The chemical problem at this site is to cover a patch of exposed phenylalanines while accommodating the lysines, arginines and acidic residues around it. Burying the rings is generally favorable, but burying a charge without a partner is costly. The target is a bacterial cold shock domain (CSD) protein, and the binder is an antibody Fv.

Target sequence: MNQGTIKRIFRDKGFGFIAADDGREVFFHRSELIGVEMEALSEGDSLTFEVIKGQKGPQAAKIKKT

Starting design: VH: QVQLQQSGAEVKKPGSSVKVSCKASGGTDDFVVMSWVRQAPGQGLEWMGGIFPFFGETNYAQKFQGRVTITADESTSTAYMELSSLRSEDTAVYYCAQNFFGTTFYQYWGKGTLVTVSS VL: SYVLTQPPSASGTPGQRVAISCSGSNSNSKKPAVHWYQQLPGAAPKLLIYSNDFTESGVPDRFSGSNSGTSASLAISRLQSEDEADYYCAAKDLRLNVVVFGGGTKVTVL

Predicted complex (target, then binder):
Amino acid sequence: MNQGTIKRIFRDKGFGFIAADDGREVFFHRSELIGVEMEALSEGDSLTFEVIKGQKGPQAAKIKKT
Amino acid sequence: QVQLQQSGAEVKKPGSSVKVSCKASGGTDDFVVMSWVRQAPGQGLEWMGGIFPFFGETNYAQKFQGRVTITADESTSTAYMELSSLRSEDTAVYYCAQNFFGTTFYQYWGKGTLVTVSS
Amino acid sequence: SYVLTQPPSASGTPGQRVAISCSGSNSNSKKPAVHWYQQLPGAAPKLLIYSNDFTESGVPDRFSGSNSGTSASLAISRLQSEDEADYYCAAKDLRLNVVVFGGGTKVTVL
């Protein structure tokens, strides 16, 4: 289980980036959000997630707001 | 696949400027960063700076701050790097490279542009 | 500023395992993810490993990366003659938000 904070969010595009606590920058897409909508997320919000291999780099899965 | 095509080699006099171009083709992503990395003969890779055209944001290595200007033309998918006040130690191969915004690794590289600074 | 330190050279015979370290200067902050590039003679750099341990598409599985938090490492198992190249680590200086390359390691296959 990984933790991090939202570094940048593009709500109208449906994605954003997490600054993970392990130092990685991790892409997320709204399709991986669990129990929260993109509209309720802001830069600086804390998240828990899994990291998987994506075509554009590390990607977050099973994302929950903490 | 993305292909990065760079402008041709240049020979410049000390004190002048050079502008190298890098045209991207084959990609459709609007959220790419174009960056410039140089390599002097027999030396390692040296990051110079990059541009995220979506916001017009630029970032430069401290060593080049004030001498380098990186720009982009979205309509032609082309990035430019201009280095001013050239010195002999600026002789190098200049690479452009592309990453997805939010990452710091370069999946695609141009073939390089040799810039030679000599009297 | 943030500095990445690599050994200047490494060598092995075909079939051996070679490992290259990449140590970051202490900046009192979280350690950034480390990426690895191969540069064959006369060629542009090529991405091998990104985000510590993810292998780029088309890179042989004998290339692997790790990051213990004090040092990152690139390992080449089953070393082959075509692996003779320069290898660079890279990471972001999190304070200045700029990319830094290590000094490079020349791998020689004996």

Structures and binding changes alike are computed predictions, not measurements. Binder residues are labeled HC (heavy chain) or LC (light chain) and numbered sequentially along each chain; unlabeled residues belong to the target. Each variant is compared with the parent sequence, meaning the best design up to that point.

## LC T55D

Where LC T55D is made, predicted affinity slips. In the parent sequence, this CDR-L2 threonine hydrogen bonds through its backbone to K53. Aspartate near a lysine sounds attractive, but a backbone bond does not need a charged side chain. The variant has no reliable modelled placement, so the cause is unclear, and the threonine stays.

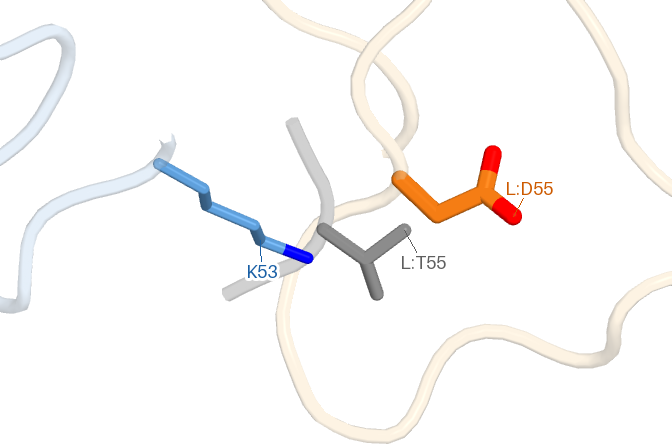
LC T55D beside target K53, with the old side chain in gray, the new one in orange and the target in blue. These views use one predicted model apiece and draw its polar contacts as dashes; the text goes by what most predictions agree on, which may be fewer bonds.

## HC F100Q/G102R

For binding to the target, HC F100Q/G102R is predicted to be detrimental. In CDR-H3, HC F100 rests against F17, F27 and K56, while HC G102 only grazes F17 and E25. Losing a ring from the aromatic patch could hurt, as could fitting arginine where there was no side chain. The new complex is too uncertain to interpret, and both changes are dropped.

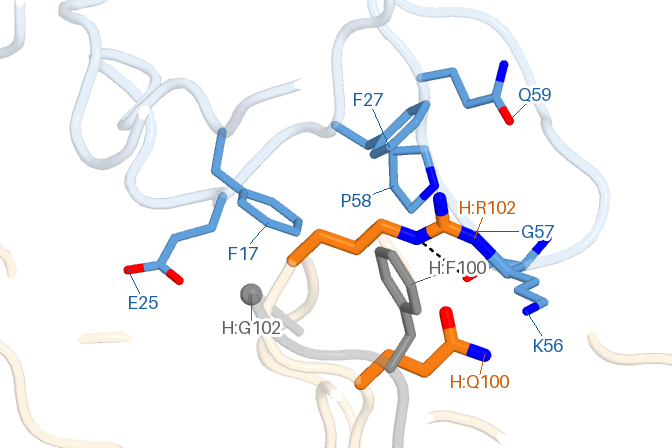
HC F100Q/G102R among target F17, E25, F27 and K56 through Q59.

## HC F55W/LC K31N

If the binder is given HC F55W/LC K31N, it is expected to bind worse. HC F55 in CDR-H2 lies against R8 and F10, and LC K31 in CDR-L1 brushes D22 and G23. Tryptophan may be too bulky, or removing lysine may weaken an attraction to D22. Without a dependable structure or separate variants, neither idea can be confirmed. The parent sequence stands.

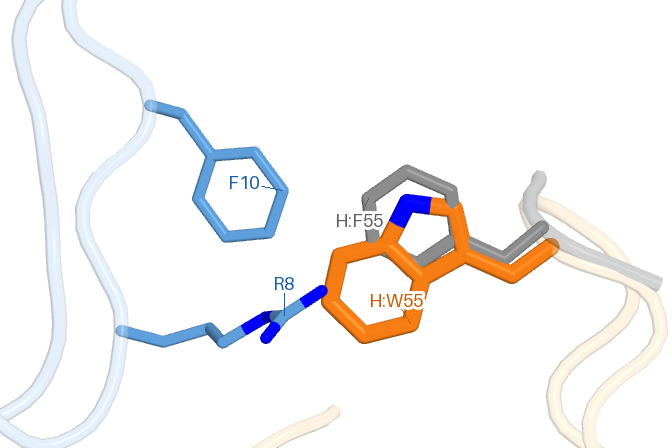
HC F55W next to target R8 and F10.

## HC F31E

Bottom line on HC F31E: much poorer predicted binding. This CDR-H1 phenylalanine nestles against F10, K13 and F15, where two rings and a lysine's hydrocarbon stem offer a greasy surface. The variant cannot be placed with confidence, but glutamate probably gives up that packing and is costly to desolvate, even with K13 nearby. The phenylalanine is kept.

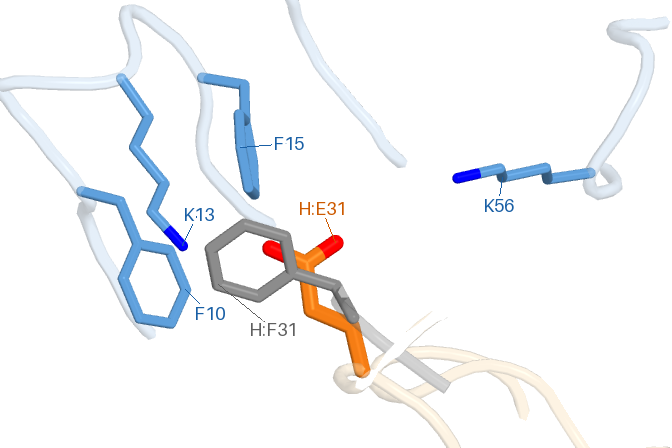
HC F31E with target F10, K13, F15 and K56.

## LC P32F

With LC P32F in place, modelled affinity falls. The CDR-L1 proline makes only glancing contact with G23, and the variant's binding geometry is unresolved, so contacts do not explain the result. Proline may help shape the loop, or a large ring may not fit here. The change is discarded.

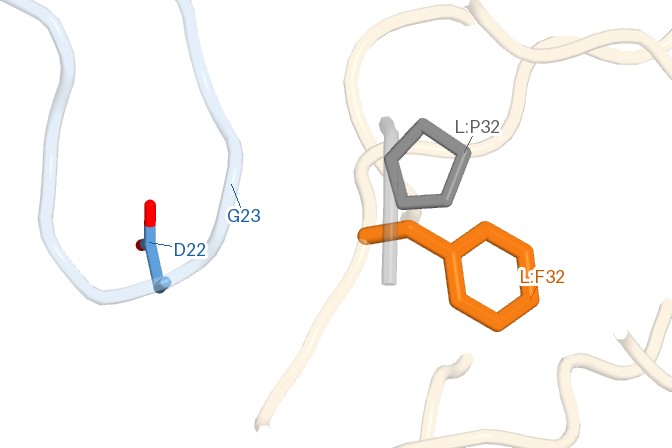
LC P32F near target D22 and G23.

## HC G102P

For target binding, HC G102P is computed to be harmful. The glycine sits at the fringe of F17 and E25, and no trustworthy arrangement emerges with proline. Proline restricts the backbone and removes its amide hydrogen, which could disturb how CDR-H3 presents HC F100 and HC F101. A need for something small and flexible would also fit the earlier variant containing arginine. Glycine remains.

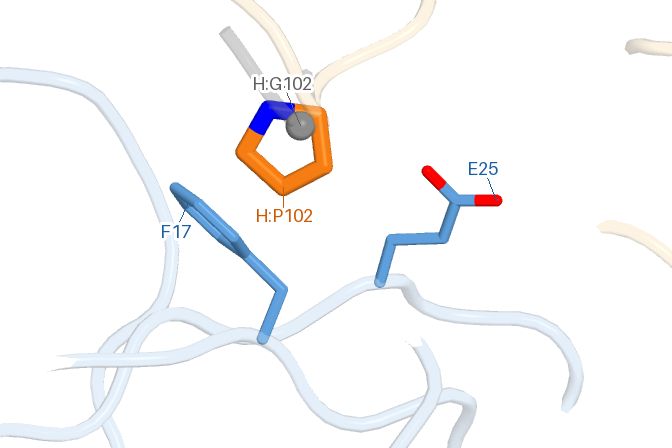
HC G102P alongside target F17 and E25.

## HC T104Y

Given HC T104Y, the binder is predicted to bind far worse. This CDR-H3 threonine hardly reaches E25, so its direct contact cannot account for such a large loss. The variant's docking is uncertain, but a plausible reading is that tyrosine crowds the loop or the interface. The parent sequence is unchanged.

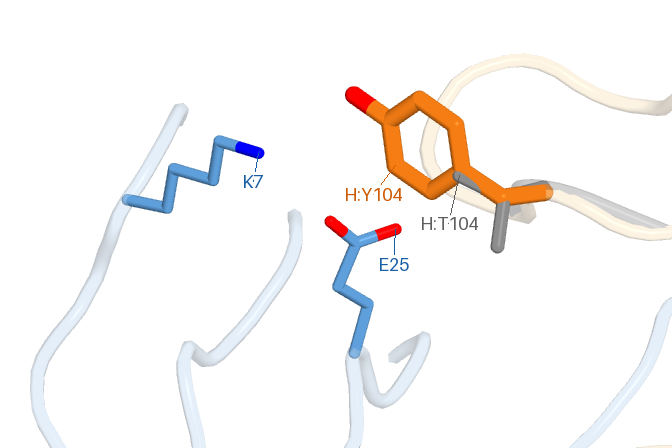
HC T104Y near target K7 and E25, with the variant laid onto the parent's pose.

## HC T103G/F105Y

The verdict on HC T103G/F105Y: improved predicted binding. HC T103 skims E25 and K56, and glycine retains only the faint E25 contact. HC F105 lies against G57 and P58, whereas tyrosine keeps just P58.

The gains appear elsewhere. HC F101 now packs against E25, LC A33 forms a backbone-to-backbone hydrogen bond with D22, and LC K92 bonds to the backbone of G23 while escaping the like charge of K7. HC F55 loses contact with F10. Glycine may let CDR-H3 settle differently, though neither change can be credited alone. This variant becomes the parent sequence.

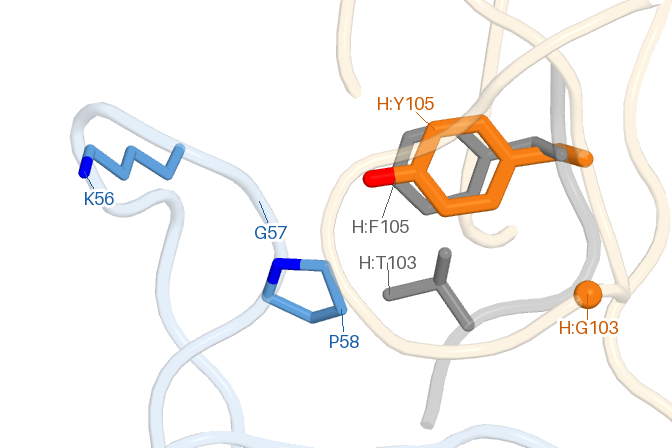
HC T103G/F105Y with target K56, G57 and P58, the old binder laid onto the new pose.

## HC F54E/LC A33N

Where HC F54E/LC A33N is introduced, predicted affinity drops sharply. In the current parent, HC F54 of CDR-H2 contacts F10, while LC A33 of CDR-L1 sits against R24 and makes its backbone bond with D22. No convincing complex is found for the variant. Glutamate beside F10 recalls HC F31E, but the larger asparagine could also upset the close backbone approach. Neither change is kept.

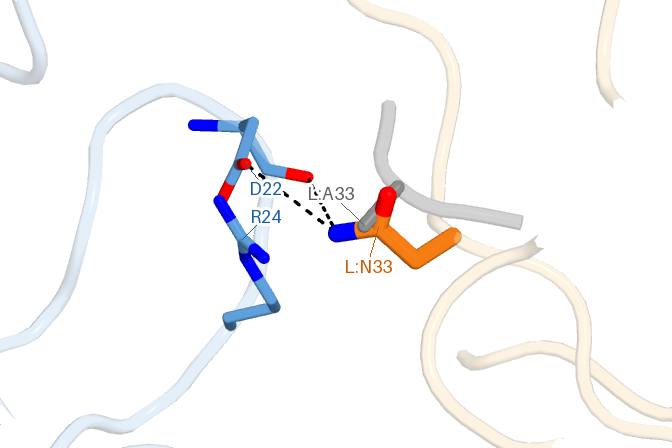
LC A33N beside target D22 and R24.

## HC Y105L

As far as binding goes, HC Y105L is predicted to be beneficial. Tyrosine leans on P58, yet leucine has no persistent target contact, so direct contacts do not explain the gain. Perhaps a smaller hydrophobic residue lets the rest of CDR-H3 seat more comfortably. Leucine is carried forward.

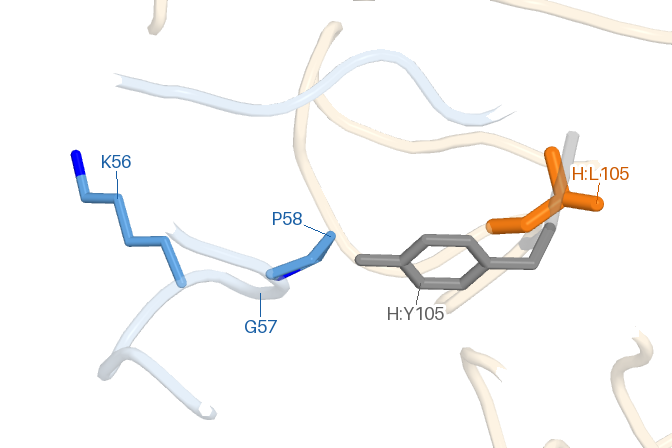
HC Y105L near target K56, G57 and P58.

## HC F55L/LC N97D

If the binder receives HC F55L/LC N97D, it is expected to bind better. HC F55 contacts R8 in the parent, and leucine packs against F10 instead. In CDR-L3, LC N97 has no lasting partner on the target, whereas aspartate forms a salt bridge with K7.

Around them, HC F31 and HC F54 gain contact with K13, and HC F52 reaches F10. HC F101 gives up K7 and E25, and LC K30 loses its salt bridge with D21. Closer packing around F10 and a countercharge for K7 are both reasonable explanations, but their shares are unknown. Both changes enter the parent sequence.

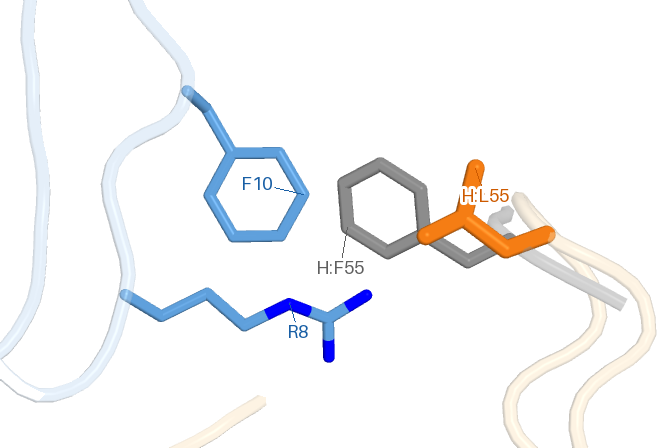
HC F55L with target R8 and F10, the old binder laid onto the new pose.

## HC L105Y

Bottom line on HC L105Y: far weaker modelled binding. Restoring tyrosine recovers the P58 contact that leucine lacks, but the binder shifts on the target. LC K30 regains its salt bridge with D21, and LC A33 and LC K92 gain hydrogen bonds to the backbone at D22 and G23. Meanwhile HC F52 leaves F10, HC F54 leaves K13 and HC F101 leaves R8.

This suggests that the heavy chain packing is worth more than the added polar contacts. Leucine, now favored over tyrosine in two backgrounds, stays.

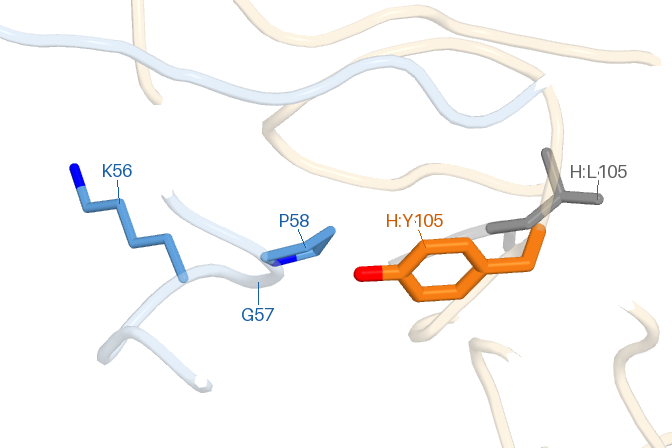
HC L105Y with target K56, G57 and P58, the old binder laid onto the new pose.

## LC S51W/F54Q

Once LC S51W/F54Q is made, computed affinity falls steeply. In CDR-L2, LC S51 touches R24 and hydrogen bonds to it through the backbone, while LC F54 covers V51, K53 and P58. Tryptophan reaches R24, V51 and P58 but lacks the hydrogen bond, and glutamine makes no stable contact.

The binder also moves. HC F31 trades F10 and K13 for F27, HC F52 trades F10 for F17, and HC D29 packs against K56. A ring at a neighboring position apparently cannot stand in for the original, although either change could drive the loss. Both are rejected.

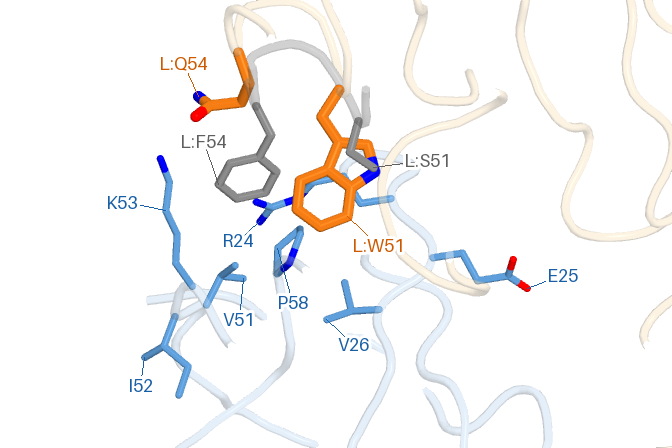
LC S51W/F54Q among target R24 through V26, V51 through K53, and P58.

## HC F100N

For binding to the target, HC F100N is predicted to be strongly detrimental. Phenylalanine spans F17, F27 and K56, but asparagine retains only K56. Next door, HC F101 loses R8 and F10 and picks up K56. New packing of HC D29 against K56 and a salt bridge from LC K30 to D21 do not compensate.

Together with the earlier variant containing glutamine, this suggests that a polar amide is a poor substitute for a ring on the aromatic patch. HC F100 is retained.

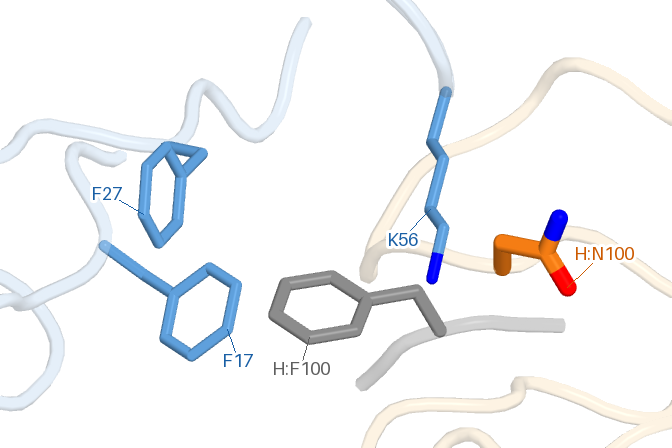
HC F100N with target F17, F27 and K56.

## LC S51N

If the binder is given LC S51N, it is expected to bind much worse. Asparagine still touches R24 but loses the backbone hydrogen bond, as tryptophan does. Although HC G102 gains a backbone bond to E25, HC F31 loses K13, and HC F52 and HC F101 both lose F10. Serine's small size may permit a close fit at R24 that keeps the distant heavy chain loops seated. The serine stays.

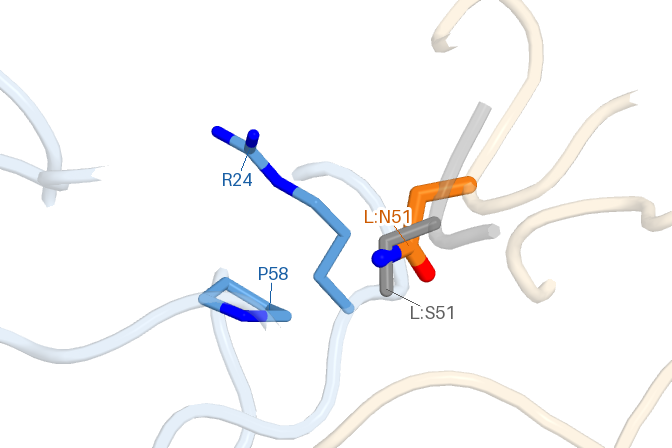
LC S51N beside target R24 and P58.

## What this target wants

The best design carries HC F55L/T103G/F105L and LC N97D. It is predicted to bind far better than the starting design, and its interface is modelled with confidence.

Final design: VH: QVQLQQSGAEVKKPGSSVKVSCKASGGTDDFVVMSWVRQAPGQGLEWMGGIFPFLGETNYAQKFQGRVTITADESTSTAYMELSSLRSEDTAVYYCAQNFFGGTLYQYWGKGTLVTVSS VL: SYVLTQPPSASGTPGQRVAISCSGSNSNSKKPAVHWYQQLPGAAPKLLIYSNDFTESGVPDRFSGSNSGTSASLAISRLQSEDEADYYCAAKDLRLDVVVFGGGTKVTVL

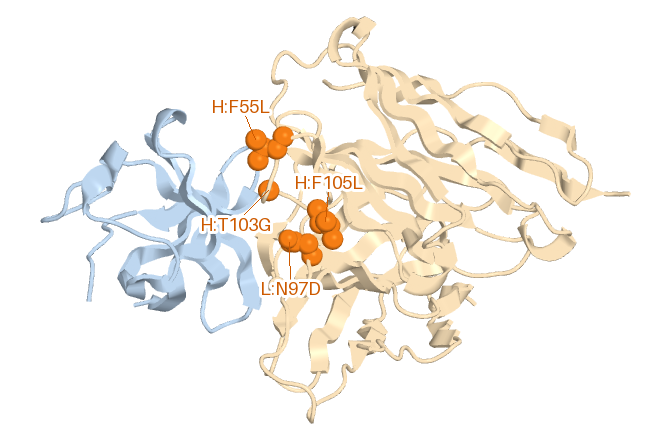
The whole final complex, with the target pale blue, the binder pale orange and side chains that differ from the start as orange spheres.

The predictions favor broad hydrophobic coverage of F10, F15, F17 and F27. Phenylalanines at HC 31 and HC 100 have the clearest support, with HC F52, HC F54, HC L55 and HC F101 completing that surface. LC Y50 and LC F54 supply rings for a second patch around K53 and P58.

At the rim, the favored design matches charges: HC D29 with K56, HC E57 with R8, LC D53 with R24, LC K92 with E25 and LC D97 with K7. It keeps small side chains where its backbone hydrogen bonds to the target, at HC T104, LC A33, LC S51 and LC T55. It also has glycines at HC 102 and HC 103, proline at LC 32 and leucine at HC 105.

The predictions argue against replacing the central rings with acids or amides, enlarging small residues just because they make little contact, and gaining rim contacts at the expense of packing around F10.